# Reshaping a minibinder against a bacterial MaoC-like protein

The surface this binder covers, on a bacterial MaoC-like domain-containing protein, runs along an exposed strand and its neighboring loops, mixing greasy side chains with acidic ones. The binder, 92 residues long, meets it mainly with the first two of its three helices.

Target: MSAPEADNAVYLEDLSVGQVFETGDIELTAESIIDFARQFDPQPMHLSDAGAAHTIFGSLAASGWHMTALTMRLMVDATPFGTTPLIGAEISNIRFSQPARPGMMLTVRAEVMEILPGSNPERGFVIMNGSTLDRNTDQAVVTQTWRMLLPKKQA

Starting binder: SRKNLSPAARAAVAELFKLLNAIQIRLQKKADEYGVDPAEQKRIIARDEELMKQVRAVARDGEMSEEAVQERLREIFEEATALYEYVERLGQ

Folding the sequences together gives this model.
Amino acid sequence: MSAPEADNAVYLEDLSVGQVFETGDIELTAESIIDFARQFDPQPMHLSDAGAAHTIFGSLAASGWHMTALTMRLMVDATPFGTTPLIGAEISNIRFSQPARPGMMLTVRAEVMEILPGSNPERGFVIMNGSTLDRNTDQAVVTQTWRMLLPKKQA
Amino acid sequence: SRKNLSPAARAAVAELFKLLNAIQIRLQKKADEYGVDPAEQKRIIARDEELMKQVRAVARDGEMSEEAVQERLREIFEEATALYEYVERLGQ
């Protein structure tokens, strides 16, 4: 049984620079790669080994968009902001560092880089760096910068 | 070579990271409401991150039996729960 439910909303004031959130993992399977690609990115290298053979990938690789979607799934499951929704106002600096292959175990580490209160009394932003890692090698597969909206506590 | 964790162990790892993430948030709320010695806050964060490292080490150790994995995760969960309860008592 986990600790007593901390089902409280997370406000901008509850975050601090340098804070790290981590997630569980998910296995990237060939079936999931192909399923995502059929729906959203049906390029030959994302659909089969044969389709990838004459590309720079060489064998089946997941779409980069699949990797960004999986990253969000892992973050949602980790509930870093409690009951506060994860609302991205901007995603930037998306870098795909290596092909994502069937059998990879993916996990996310996110770090709070900057807190931007701004002048709005009801909301502000946090800048976070997210790294999606091959759990077994600790090497990045995709890295991103997120500008995320959070409410402020009442004054 | 590497082994994938069992479904039960993967669920436990995911729950542990949720708890460890929550500790940092709860600590900041306590610091804001009651004040916490900055050195103490830093020590608690360091302990939380050390527990995260321990969870990752278990998840990556392909030589551990399922029974050993479950026992180790239980031990880490007990320590994380104790840390969460300690943070809950700050300011009370």

All structures and outcomes here are computed, and none has been tested experimentally. Each step changes the binder and is compared with the baseline, the best design so far.

## Step 1: glutamine 24 to leucine

Problem: With leucine here, would predicted binding get stronger?

Solution: No, it would weaken sharply. Gln24, in helix 1, rests against target Gln19 and hydrogen-bonds to the backbone of target Val20. Leucine's side chain cannot form that bond, and the model finds no reliable docking.

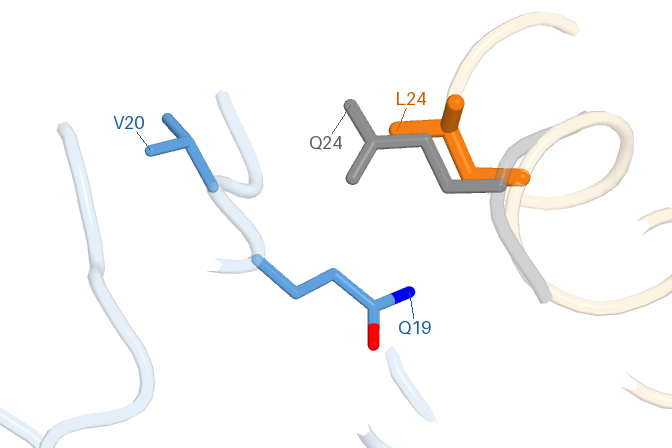
Glutamine 24 to leucine near target Gln19 and Val20, with the old side chain gray, the new one orange and target residues blue. The close-ups each come from a single predicted structure, whose polar contacts are dashed; the text counts only contacts that most of the models share.

## Step 2: arginine 2 to phenylalanine

Problem: If the baseline acquires this change, which way does predicted binding move?

Solution: Upward, and Phe2 joins the baseline. In the binder's opening loop, Arg2 lies against target Asn136, which phenylalanine only grazes. The benefit may be indirect, as binder Arg60 gains a salt bridge to target Asp138.

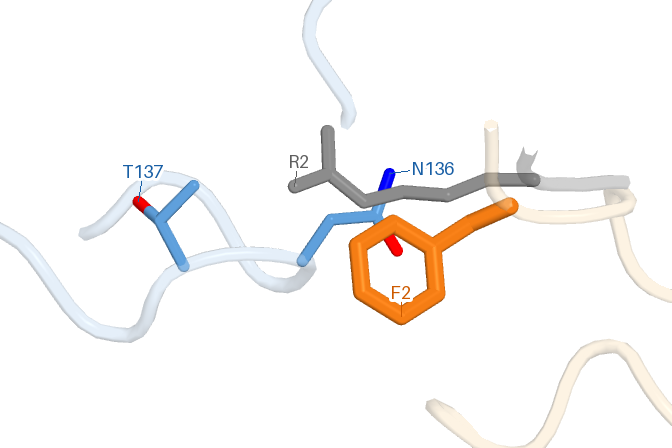
Arginine 2 to phenylalanine near target Asn136 and Thr137.

## Step 3: leucine 5 to aspartate, arginine 10 to leucine, lysine 18 to glutamine, glutamine 24 to phenylalanine

Problem: True or false: these changes boost predicted affinity.

Solution: False; it falls steeply, with no dependable placement. In the baseline, Leu5 brushes target Arg135, Arg10 pairs with target Asp25, Lys18 meets target Ala78, and Gln24 bonds to the strand. Removing positive charges beside an acidic surface may hurt, but no single change can be blamed.

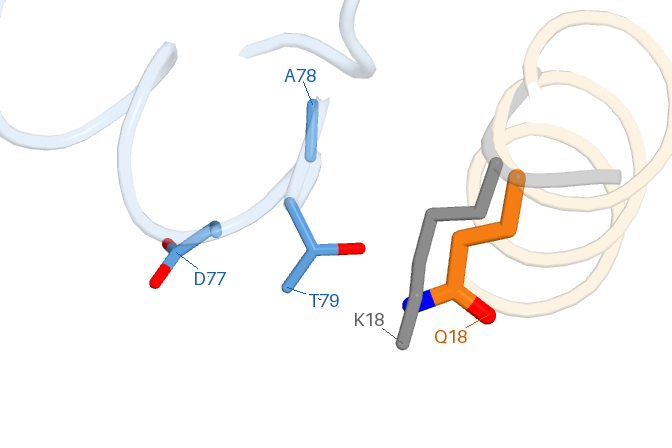
Lysine 18 to glutamine, overlaid on the baseline pose, near target Asp77, Ala78 and Thr79.

## Step 4: asparagine 4 to glutamine

Problem: Would glutamine here strengthen modelled binding?

Solution: Yes, and it is kept. This longer loop residue trades a glancing contact with target Arg135 for one with target Met105, while binder Gln24 loses its hydrogen bond. The contacts don't explain the gain.

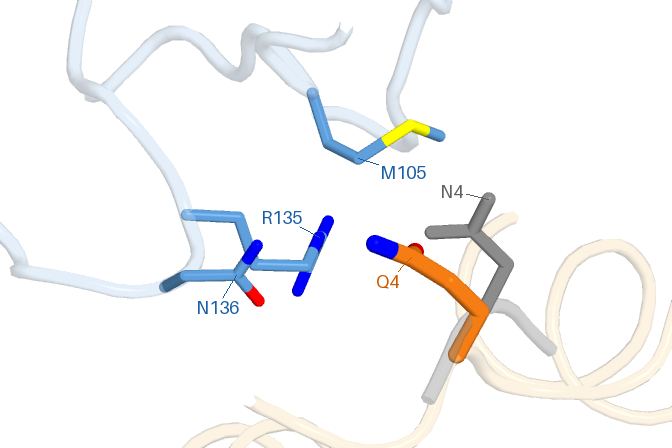
Asparagine 4 to glutamine near target Met105, Arg135 and Asn136.

## Step 5: isoleucine 25 to tryptophan, glutamine 28 to lysine, methionine 52 to tyrosine, tyrosine 84 to tryptophan

Problem: Where does predicted binding go with these changes?

Solution: Far downward, leaving no convincing complex. Ile25 sits against target Val10, Asp14 and Phe21, and Gln28 hydrogen-bonds to target Ser16. Met52 skims the target strand, and Tyr84 touches target Pro4. The larger rings may crowd the interface, though their effects are not separated.

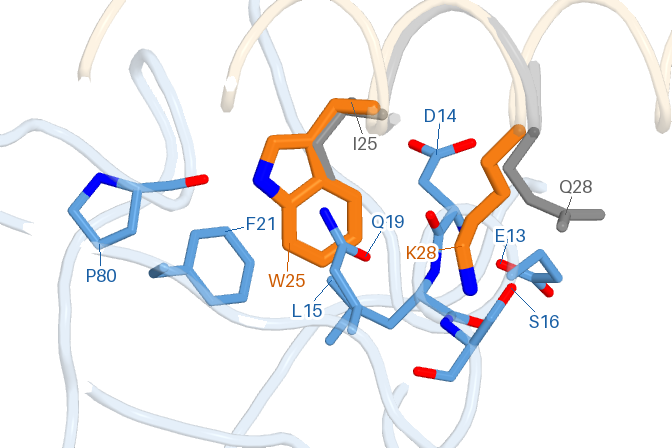
Isoleucine 25 to tryptophan and glutamine 28 to lysine, overlaid on the baseline pose, near target Asp14, Ser16 and Phe21.

## Step 6: alanine 22 to arginine

Problem: True or false: arginine here raises computed affinity.

Solution: True, and Arg22 carries forward. Ala22, in helix 1, has no steady partner, whereas arginine reaches target Asn8. That extra reach plausibly outweighs a contact lost between binder Glu15 and target Met1.

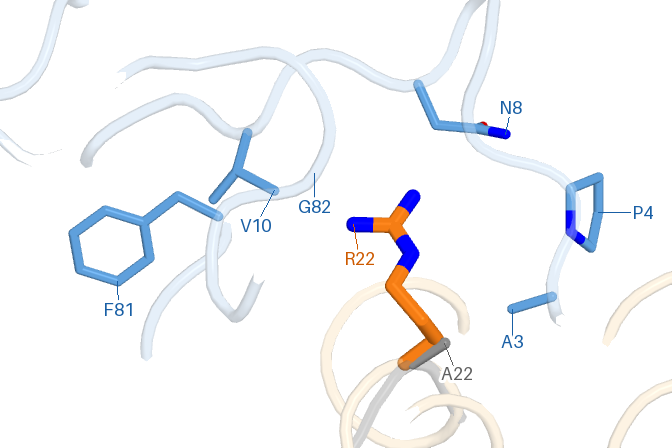
Alanine 22 to arginine near target Pro4, Asn8 and Val10.

## Step 7: arginine 60 to glutamate

Problem: Would glutamate here tighten predicted binding?

Solution: No, it would be much weaker, with no trustworthy docking. Arg60, in helix 2, leans on target Asn136 and hydrogen-bonds to its backbone. Glutamate cannot donate that bond and may be repelled by target Asp138.

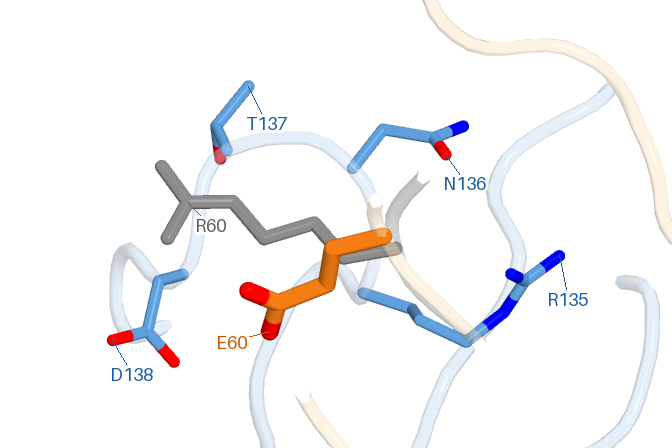
Arginine 60 to glutamate near target Arg135, Asn136 and Asp138.

## Step 8: phenylalanine 2 to isoleucine, phenylalanine 17 to aspartate, isoleucine 25 to valine, arginine 60 to tyrosine

Problem: Which direction does modelled binding take with this set?

Solution: Steeply down, with no settled placement. Phe2 and Arg60 contact target Asn136, Phe17 covers target Glu22, and Ile25 meets target Val10 and Phe21. Aspartate beside that glutamate is one suspect among the four changes.

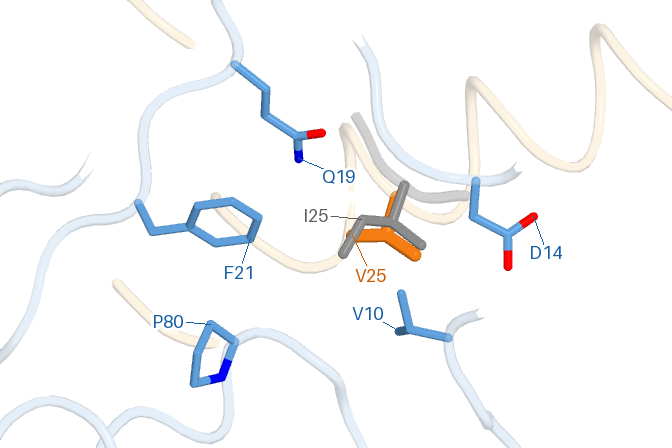
Isoleucine 25 to valine, overlaid on the baseline pose, near target Val10 and Phe21.

## Step 9: isoleucine 25 to valine

Problem: True or false: valine alone improves predicted affinity.

Solution: False; it drops heavily. One carbon smaller, Val25 still meets target Val10 and Phe21. The binder gains contacts near the start of the target chain, while its Gln28 loses target Ser16 and its Arg56 loses target Arg109. This suggests a shifted fit that depends on the surrounding residues.

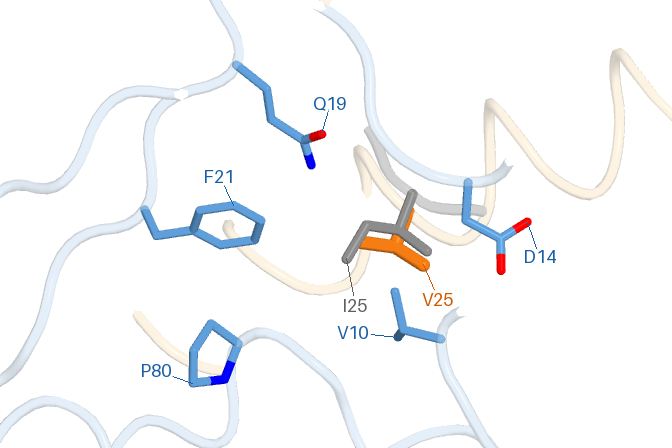
Isoleucine 25 to valine near target Val10, Asp14 and Phe21.

## Step 10: arginine 26 to leucine

Problem: Would leucine here make computed binding stronger?

Solution: No, it would weaken greatly. Neither residue steadily touches the target from this helix 1 position. Binder Arg10 and Gln24 gain backbone hydrogen bonds, while Gln28 and Arg56 lose the same contacts as in step 9. The cause is unclear.

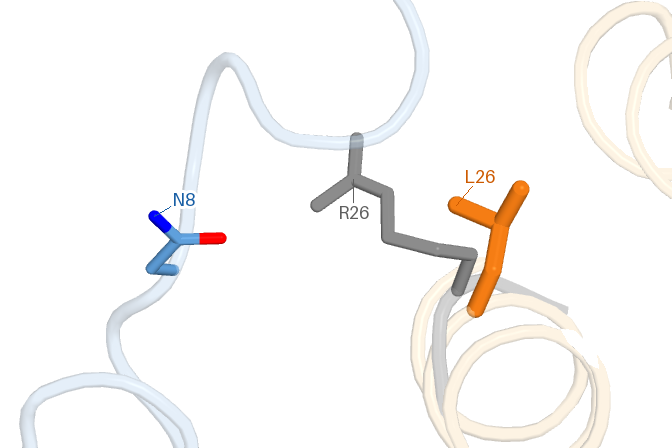
Arginine 26 to leucine near target Asn8.

## Step 11: phenylalanine 17 to asparagine

Problem: How does predicted binding move with asparagine here?

Solution: Sharply downward, and no reliable complex emerges. Phe17, in helix 1, lies across target Glu22. Asparagine is uncharged, so the likely problem is losing the ring's broad packing surface.

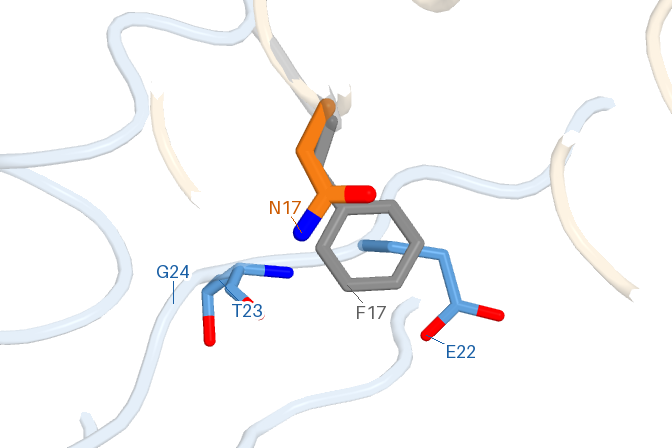
Phenylalanine 17 to asparagine, overlaid on the baseline pose, near target Glu22, Thr23 and Gly24.

## Step 12: asparagine 21 to alanine

Problem: True or false: alanine here lifts modelled affinity.

Solution: False; it plunges, and the docking becomes uncertain. Asn21, in helix 1, nestles against target Phe21 and hydrogen-bonds to the backbone of target Glu22. Alanine probably leaves a gap and an unsatisfied backbone group.

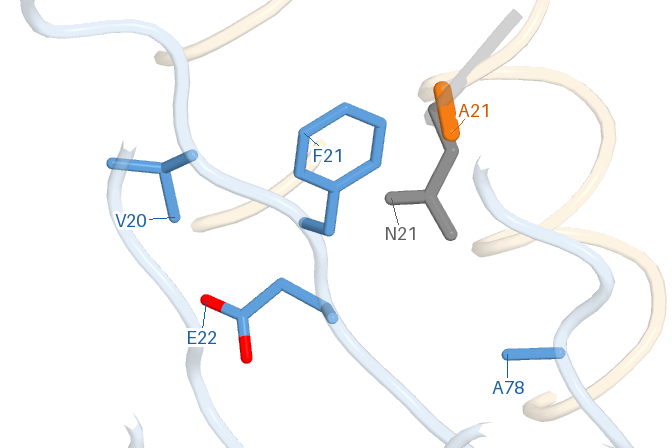
Asparagine 21 to alanine, overlaid on the baseline pose, near target Phe21 and Glu22.

## Step 13: glutamine 24 to lysine

Problem: Would lysine here strengthen predicted binding?

Solution: No, it would be far weaker. Lysine restores the hydrogen bond to target Val20's backbone, but gives up glutamine's packing against target Gln19, and binder Gln28 loses target Ser16. Taken with step 1, this suggests that glutamine's shape and neutral polarity matter more than that bond.

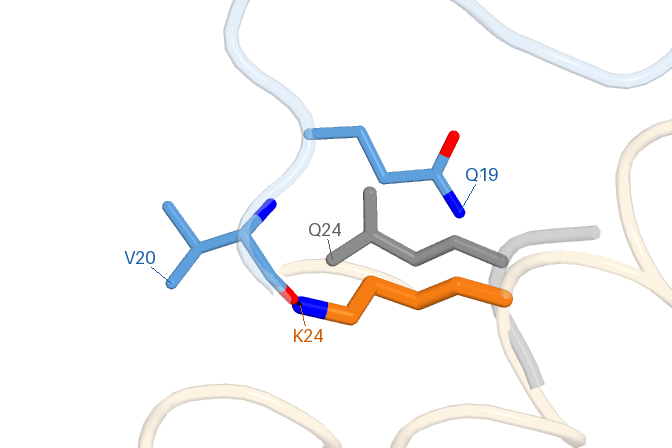
Glutamine 24 to lysine near target Gln19 and Val20.

## Step 14: glutamine 28 to methionine

Problem: Which way does computed binding go with methionine here?

Solution: Far down, without a credible placement. Gln28, in helix 1, rests on target Asp14 and hydrogen-bonds to target Ser16. Methionine is similar in size but greasy, which probably suits this polar spot poorly.

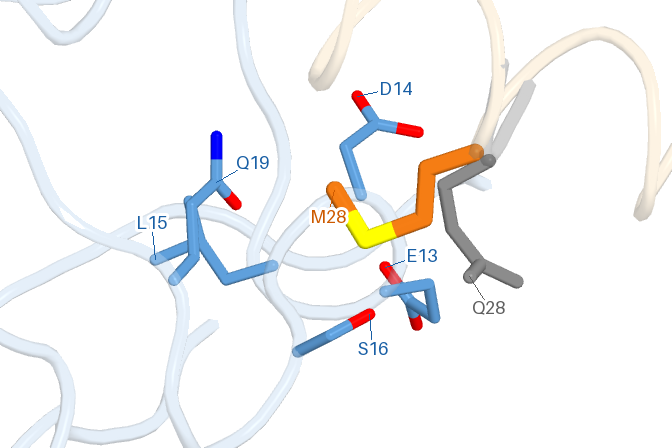
Glutamine 28 to methionine, overlaid on the baseline pose, near target Asp14 and Ser16.

## Step 15: alanine 59 to methionine

Problem: True or false: methionine here increases predicted affinity.

Solution: False; it falls a long way. Ala59, in helix 2, just grazes target Arg135, while Met59 presses against it and adds a hydrogen bond through its own backbone. Binder Arg10 and Arg60 also gain contacts, but Gln28 and Arg56 lose some. The added bulk may displace the binder.

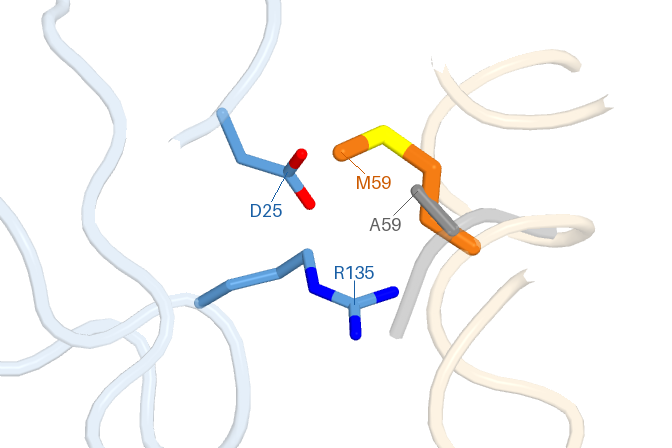
Alanine 59 to methionine near target Asp25 and Arg135.

## Step 16: phenylalanine 2 to lysine, isoleucine 25 to valine, lysine 29 to arginine, aspartate 32 to asparagine

Problem: Would these changes together strengthen predicted binding?

Solution: Yes, and all four are kept. Lys2 only skims target Asn136, where Phe2 lay against it. Val25 retains target Val10 and Phe21 and adds target Asp14. Arg29 preserves lysine's salt bridge to target Asp14 and hydrogen bond to target Ala9's backbone, though it nears positive target Lys153. Asn32 removes a negative charge beside target Asp14 and hydrogen-bonds to target Glu13's backbone.

Relieving that repulsion may help, but no change earns individual credit. Valine fared poorly alone, so context matters. The design also improves despite losing the bond from binder Gln28 to target Ser16.

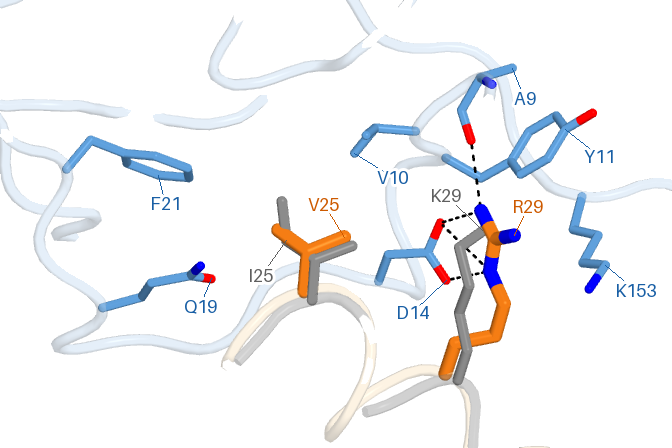
Lysine 29 to arginine and isoleucine 25 to valine near target Ala9, Val10, Asp14, Phe21 and Lys153.

## What this target wants

The best design comes from step 16 and carries Lys2, Gln4, Arg22, Val25, Arg29 and Asn32. Its predicted binding is far better than the starting binder's, with a confidently modelled interface.

Final binder: SKKQLSPAARAAVAELFKLLNRIQVRLQRKANEYGVDPAEQKRIIARDEELMKQVRAVARDGEMSEEAVQERLREIFEEATALYEYVERLGQ

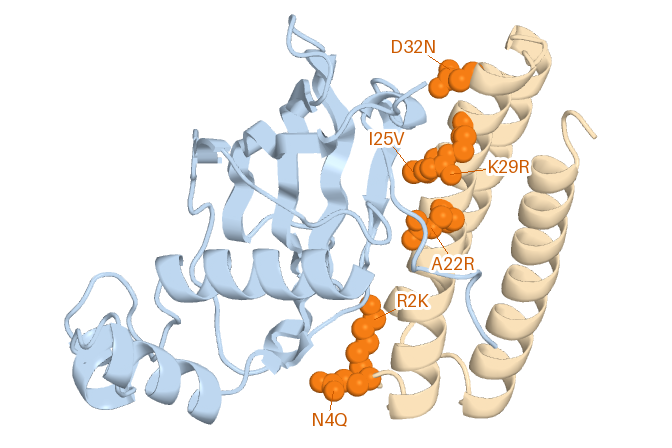
The final complex, with the target pale blue, the binder pale orange and side chains that differ from the start as orange spheres.

The predictions favor an interface carried by helix 1. Along the target strand, that means an aromatic ring at binder position 17 and neutral amides at 21 and 24. A compact hydrophobic residue at 25 covers target Val10 and Phe21, with isoleucine or valine preferred depending on the other changes. Around target Asp14, the favored arrangement is glutamine at 28, a positive charge at 29 and a neutral amide at 32.

At the edges, the best model has binder Arg10 and Arg56 pairing with target Asp25 and Glu22, and binder Glu33 with target Lys153. The predictions also favor arginine at binder positions 22, 26 and 60, and a small residue at 59.

They argue against greasy replacements at 24, 26 or 28, smaller side chains at 17 or 21, and a negative charge at 60. Extra contacts alone do not ensure better predicted binding.